Designing a minibinder against an Amblyomma lipocalin

The starting design is a 64-residue minibinder with three helices. It rests mainly by its second helix against strands and loops of the target, a lipocalin/cytosolic fatty-acid binding domain-containing protein from Amblyomma.

Target sequence: MYVFFLSLSLLASAMSTNAEKPPYEEDPDHFGEQYILHMVTINEKLYTRTRNYQTTSNYRCQSAEMIKKVSDTLYKYRLRARKGMNPDDPYVEYEMLAKLYKSGKHQDYNAANFTMPSTGVHTTMKLMTKNVKETCFVFVVEQGDNNKECEILVTKSTAGEEIPAECEKVYKQECPEPYVALYDRTCT

Starting binder sequence: MSDSEIIEIFARLLQEYKENKNPEVKRKAIQIGWFMDQRPRPRSKEDLEELAVLDKMLEEIMKE

Predicted structure:
């Protein structure tokens, strides 16, 4: 009856690994900051004020406006951006459906899939935090690489103001530089 | 769907618009061009070069 005590000790040791820490957007300590339903009820444009990734084109003045609640989990958005750095450059716009979902261990909706109907390809966005006044929202955009890619969305009515500290703190903590400003006062 | 496959769809739509001037084809090309710009992912040199050409074509049709 001596044979297996050492085996159990070795299995316990071999199974002892560092527990992974969940990322901010999946950390239960932060679920209370992540109610995406508070964003989709806003009746004004949300501008992408800043993000932490560059692209090859100069789209600026990127905005999203909820225009129709289709169901409890499906919202139609008008997306708009200026294609270029000049105030007179043309805008593009199109409508997309945002499908809300619960990621990881969330008990409430925290995330959205925006799907391009012509290809079925989608972009995932998970809410990391928002301010109490609900004028800023920090999202992680799910990508297939190692870097966390983030955006701060702000209400049109506050887009010219400083980013609220509640959002800026989390953004700078979780989202690596460099940062790119996408909004300025020429945006319409 | 891979980035190269989406780029092929984008190229096809831009060429189709040049041939038929269909406004729905233009709308789809605009949508894909912006969507590709929103996907900040590593791309091959070949894909980046093709996207730059296609984006210039898109820019031209938006000025019409």
């Amino acid at each position: 009856m001596y044979v297996f005590f050492l085996s159990l000790s070795l299995l316990a040791s071999a199974m002892s690994t560092n527990a992974e820490k969940p990322p901010y957007e999946e950390d239960p300590d932060h679920f209370g900051e992540q109610y995406i339903l508070h964003m989709v009820t806003i009746n004004e444009k949300l501008y992408t004020r800043t993000r932490n990734y560059q692209t090859t084109s100069n789209y600026r003045c990127q905005s999203a406006e909820m225009i129709k609640k289709v169901s409890d989990t499906l919202y139609k958005y008008r997306l708009r951006a200026r294609k270029g750095m000049n105030p007179d450059d043309p805008y593009v716009e199109y409508e997309m459906l945002a499908k809300l979902y619960k990621s990881g261990k969330h008990q409430d909706y925290n995330a959205a899939n925006f799907t391009m109907p012509s290809t079925g390809v989608h972009t995932t966005m998970k809410l990391m935090t928002k301010n109490v006044k609900e004028t800023c929202f920090v999202f992680v955009v799910e990508q297939g690489d190692n870097n966390k890619e983030c955006e701060i969305l702000v209400t049109k009515s506050t887009a010219g103001e400083e980013i609220p500290a509640e959002c800026e703190k989390v953004y700078k903590q979780e989202c690596p530089e460099p940062y790119v400003a996408l909004y300025d006062r020429t945006c319409t | 769907m891979s980035d190269s496959e989406i780029i092929e769809i984008f190229a096809r739509l831009l060429q189709e618009y040049k041939e038929n001037k269909n406004p729905e084809v233009k709308r789809k090309a605009i949508q894909i061009g912006w969507f590709m710009d929103q996907r900040p992912r590593p791309r091959s040199k070949e894909d980046l070069e093709e996207l730059a050409v296609l984006d210039k074509m898109l820019e031209e049709i938006m000025k019409e």

On the binder's second helix, Trp34 covers a patch around target Tyr59, Val92 and Tyr94, while Phe35 lies against target Met116, Val121 and His122. Binder Asp37 and Gln38 add hydrogen bonds, and binder Pro40, in the following loop, meets target Tyr53. Near the start of the chain, binder Met1 and Ile6 touch target Val121. All structures and binding outcomes here come from computation, not experiment.

1. What does p.Phe35Met do, given that the binder's phenylalanine touches target Met116, Val121 and His122?

Result: Predicted affinity decreases sharply, and the starting design remains the running best. The variant cannot be placed reliably on the target, so its contacts are unknown. A flexible methionine may fill this site less well than a flat, rigid ring.

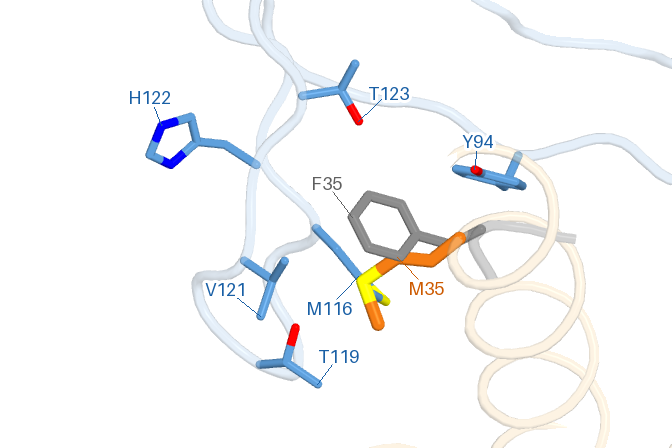
Close-up of p.Phe35Met laid onto the earlier pose, with the old side chain gray, the new one orange and target residues, including Met116, Val121 and His122, blue. Throughout, dashed lines are the polar contacts of just the one model drawn; the text counts only contacts that most of the models share.

2. How does p.Trp34Glu fare, where tryptophan spans target Tyr59, Leu79, Arg80, Ala81, Val92 and Tyr94?

Result: The variant is far inferior by the score and is set aside. No trustworthy pose emerges. A likely reason is the cost of taking a charged carboxylate out of water and onto a largely nonpolar patch.

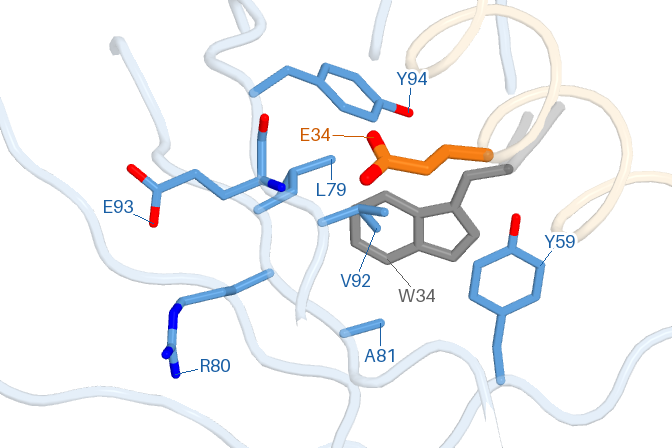
The p.Trp34Glu variant laid onto the earlier pose, near target Tyr59, Val92 and Tyr94.

3. What happens when p.Trp34Ile puts a branched hydrocarbon side chain on that same patch?

Result: The modelled interface improves greatly, and this becomes the running best. Ile34 still touches target Tyr59, Ala81, Val92 and Tyr94. Elsewhere, binder Lys28 reaches target Thr119, binder Arg41 meets target Gln54, and binder Arg43 forms a salt bridge with target Glu149. A smaller side chain that stays hydrophobic may let the helix and loop settle closer.

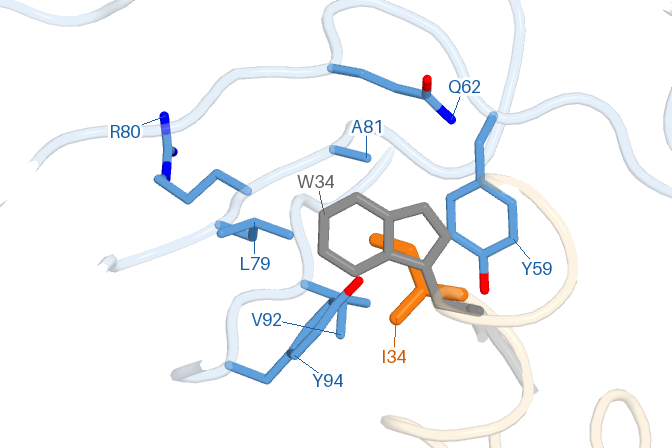
The p.Trp34Ile site with target Tyr59, Ala81, Val92 and Tyr94.

4. Binder Gln38 now hydrogen-bonds to target Tyr94 and, through its backbone, to target Tyr53. What follows from p.Gln38Met?

Result: The design is predicted to bind more tightly, and the mutation is carried forward. Met38 nestles against target Tyr59, Gln62 and Ala81. Extending the nonpolar surface beside binder Ile34 seems to be worth more than the lost hydrogen bonds.

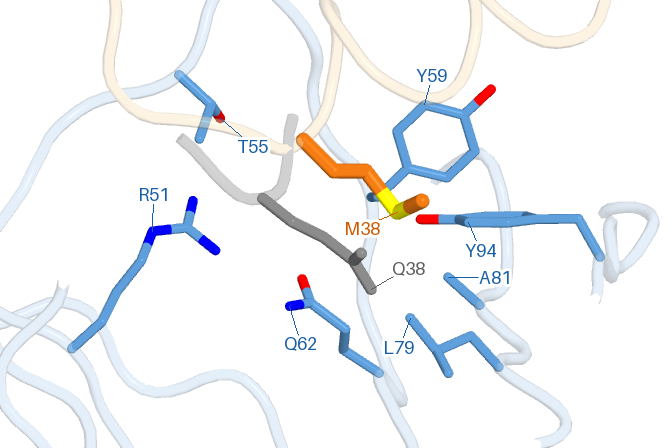
The p.Gln38Met site with target Tyr59, Gln62, Ala81 and Tyr94.

5. What is the effect of p.Met1Ser, where the binder's first residue leans on target Val121 and His122?

Result: The modelled interface deteriorates severely, so Met1 stays. Serine finds no lasting contact. Binder Ile30, Gln31 and Ile34 gain some packing, but binder Lys28 leaves target Thr119, and hydrogen bonds to target Ser118 and Thr56 disappear. The long methionine probably anchors this edge of the interface.

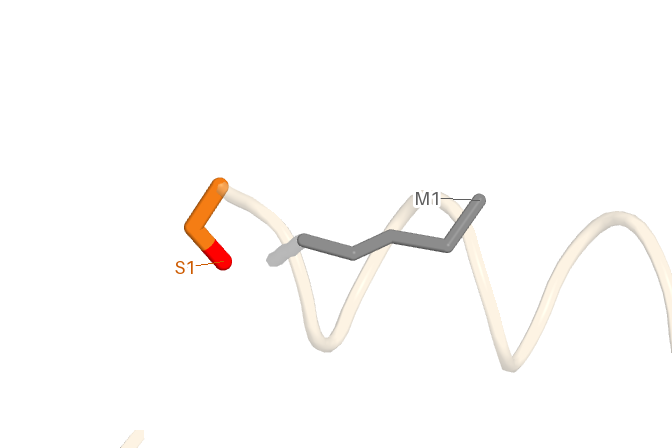
Close-up of p.Met1Ser with the old binder laid onto the new pose and no target residue near enough to draw.

6. Binder Asp37 hydrogen-bonds to target Thr56 and lies against target Ser57 and Tyr59. How does p.Asp37Ser compare?

Result: Predicted affinity increases, giving a new running best. Ser37 hydrogen-bonds to target Ser57 through both backbone and side chain, and binder Phe35 regains contact with target His122. A small, neutral hydroxyl may fit this polar loop more easily than a carboxylate.

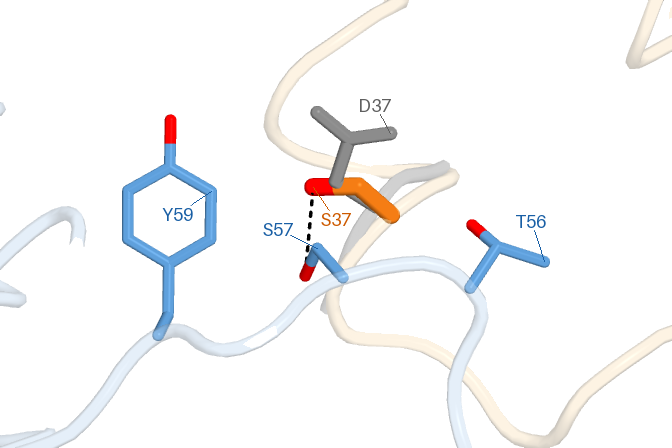
The p.Asp37Ser site with target Thr56, Ser57 and Tyr59.

7. What does p.Arg41Val do, where the binder's arginine touches target Thr55 and shares a backbone-to-backbone hydrogen bond with target Gln54?

Result: The score is about level, and the running best keeps Arg41. Valine preserves the backbone bond and touches both target residues, suggesting that the main chain matters more here than the charge.

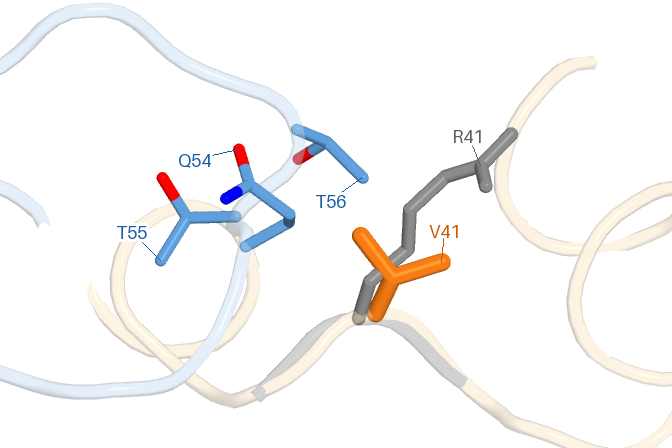
The p.Arg41Val site with target Gln54, Thr55 and Thr56.

8. Binder Pro40 sits against target Tyr53 and Glu149. What comes of p.Pro40Asn?

Result: The variant is predicted to bind far more weakly and is dropped. Asn40 only grazes target Thr55, Thr56 and Gln143. Despite new contacts along the second helix, binder Arg41 loses its hold on target Gln54 and Thr55, and binder Phe35 leaves target His122. Proline likely supplies both a packing surface and the rigidity that aligns the loop.

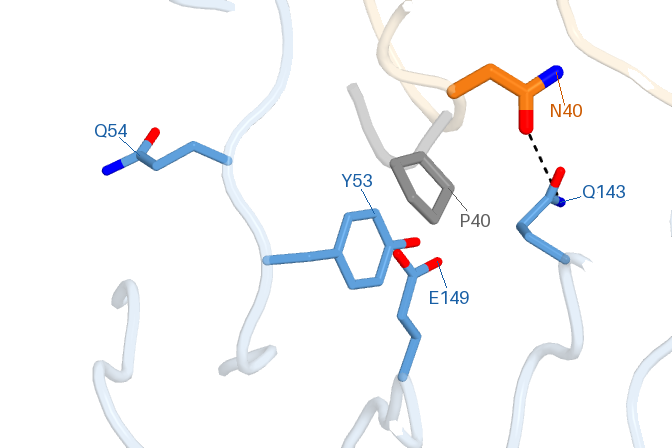
The p.Pro40Asn site with target Tyr53, Gln54, Gln143 and Glu149.

9. How does p.Arg43Lys affect the design, given the binder arginine's salt bridge to target Glu149?

Result: Predicted affinity is essentially unchanged, and Arg43 stays. Lysine makes the same salt bridge, so either positive side chain appears to serve.

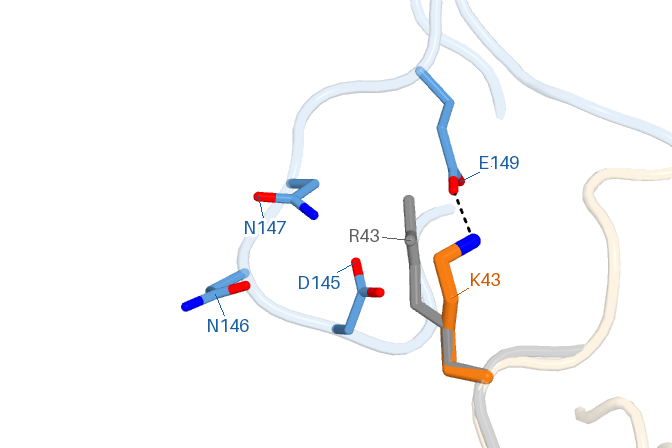
The p.Arg43Lys site with target Asn147 and Glu149.

10. What about p.Lys18His, at a position on the binder's first helix with no stable target contact?

Result: The modelled interface holds steady, and the mutation is not kept. Histidine makes no lasting contact either, as expected away from the binding face.

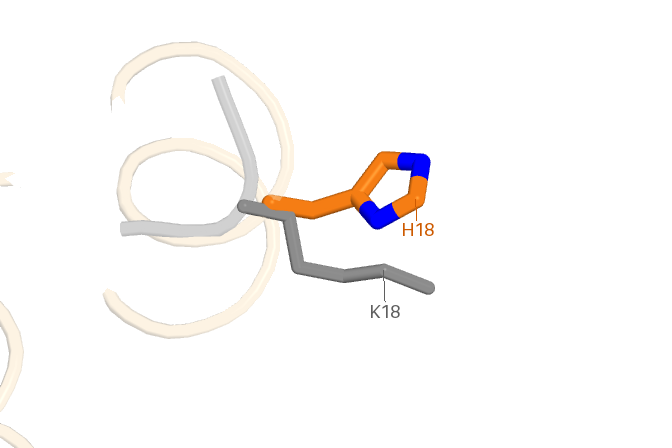
The p.Lys18His site, with no target residue close enough to show.

11. Binder Pro42 only brushes target Thr56. What happens with p.Pro42Leu?

Result: Predicted affinity decreases steeply, and Pro42 is retained. Leucine has no steady partner, binder Arg41 loses contact with target Thr55, and binder Phe35 trades target His122 for Tyr94. Since the proline touches so little, its role may be to shape the loop.

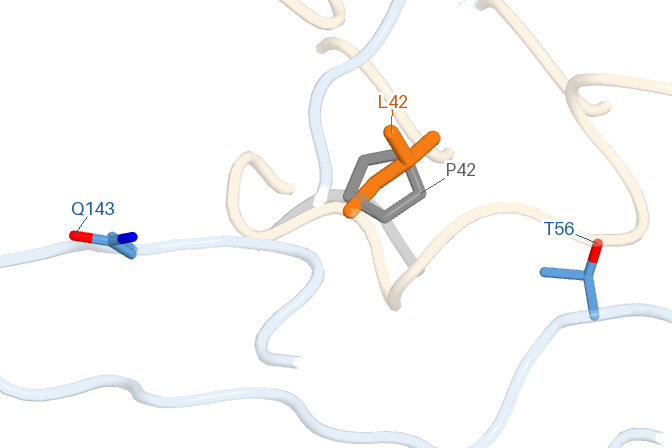
The p.Pro42Leu site with target Thr56 and Gln143.

12. What does p.Val53Ala do on the binder's third helix, where valine has no persistent contact with the target?

Result: The variant is comparable by the score, leaving the running best as it is. Alanine also stays clear of the target, and the smaller side chain seems tolerated.

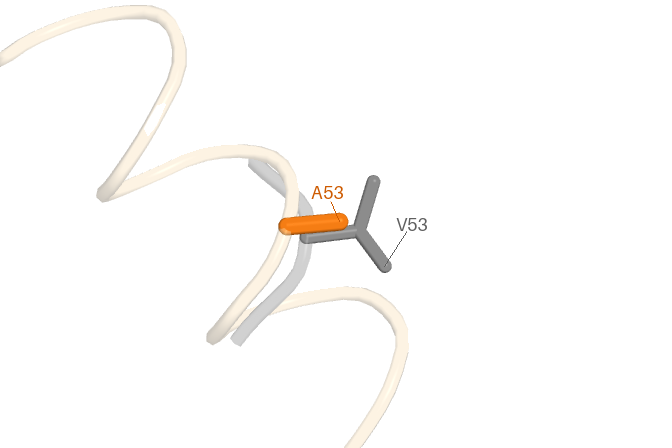
The p.Val53Ala site, with no target residue within drawing range.

13. Binder Lys28 rests on target Ser118 and Thr119. How does p.Lys28Gln fare?

Result: The design is predicted to bind about as tightly, and Lys28 remains. Glutamine touches the same residues, although binder Phe35 slips off target His122. The positive charge appears dispensable.

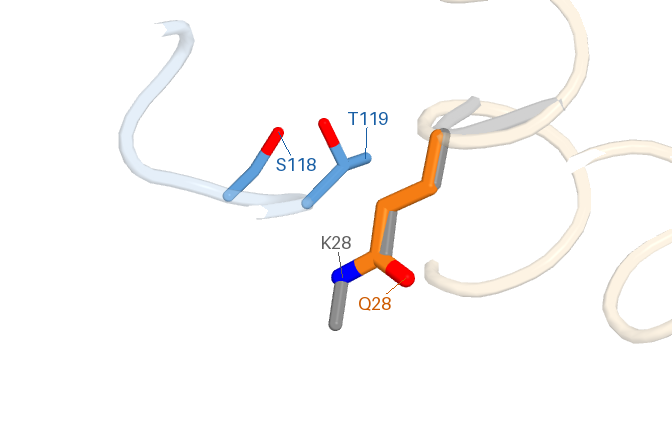
The p.Lys28Gln site with target Ser118 and Thr119.

14. What follows when p.Pro42Ala puts a small side chain where the binder's proline skims target Thr56?

Result: The variant is greatly inferior by the score and is discarded. It has no dependable pose, so contacts cannot explain the loss. With both alanine and leucine faring poorly, proline's constraint on the backbone is a likelier factor than size.

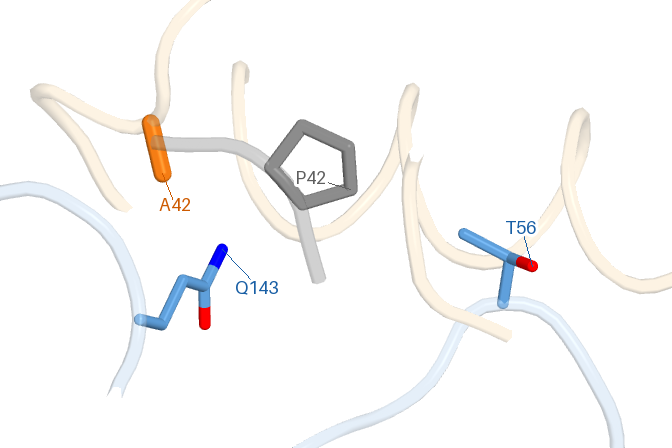
The p.Pro42Ala variant laid onto the earlier pose, near target Thr56 and Gln143.

15. What does p.Lys28Ser do by shortening the binder side chain that meets target Ser118 and Thr119?

Result: Predicted affinity hardly moves, and the running best stands. Serine barely reaches those residues. Binder Ile9 and Gln31 gain contacts with target Val121 and Tyr94, respectively, while binder Phe35 loses target His122. These shifts may offset one another, or position 28 may simply contribute little.

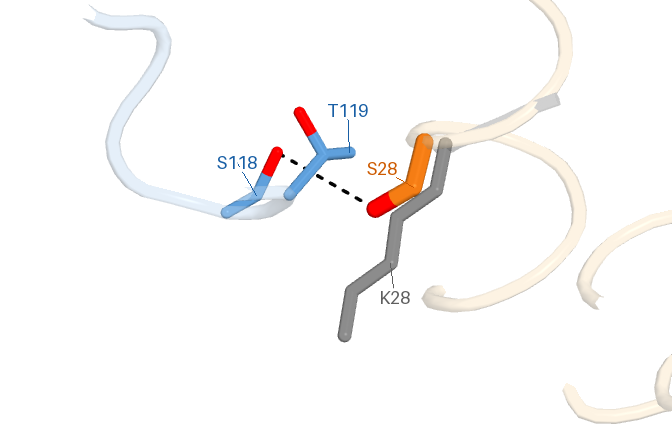
The p.Lys28Ser site with target Ser118 and Thr119.

The overall best design carries p.Trp34Ile, p.Gln38Met and p.Asp37Ser. It is far superior to the start by the score, and its interface is predicted with confidence.

Final binder sequence: MSDSEIIEIFARLLQEYKENKNPEVKRKAIQIGIFMSMRPRPRSKEDLEELAVLDKMLEEIMKE

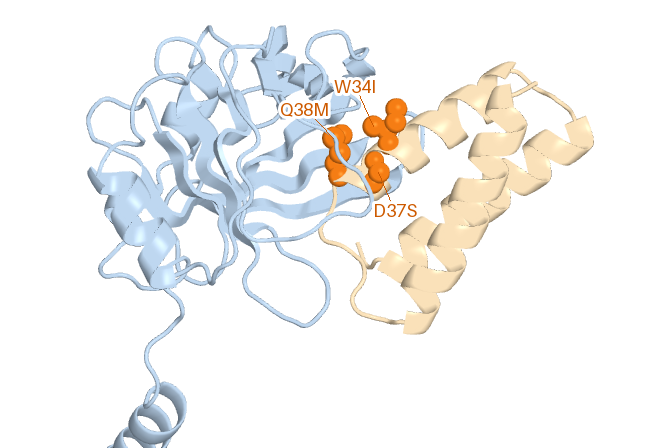
The whole final complex, with the target pale blue, the binder pale orange and the side chains that differ from the start as orange spheres.

Against this target, the predictions favor a hydrophobic face on the binder's second helix: compact Ile34 on target Val92 and Tyr94, Met38 beside target Tyr59 and Ala81, and aromatic Phe35 among target Met96, Met116, Val121 and His122. At the edges, they favor binder Met1 on target Val121 and His122, and a small hydroxyl at binder position 37 for target Ser57. The binder's loop does best with Pro40 and Pro42, a backbone bond from position 41 to target Gln54, and either arginine or lysine at 43 facing target Glu149.

Binder positions 18, 28, 41 and 53 tolerate the substitutions tried. The predictions argue against a negative charge or a bulky tryptophan at 34, trading the ring at 35 for methionine, shortening Met1 to serine, and replacing either loop proline, even the one that scarcely meets the target.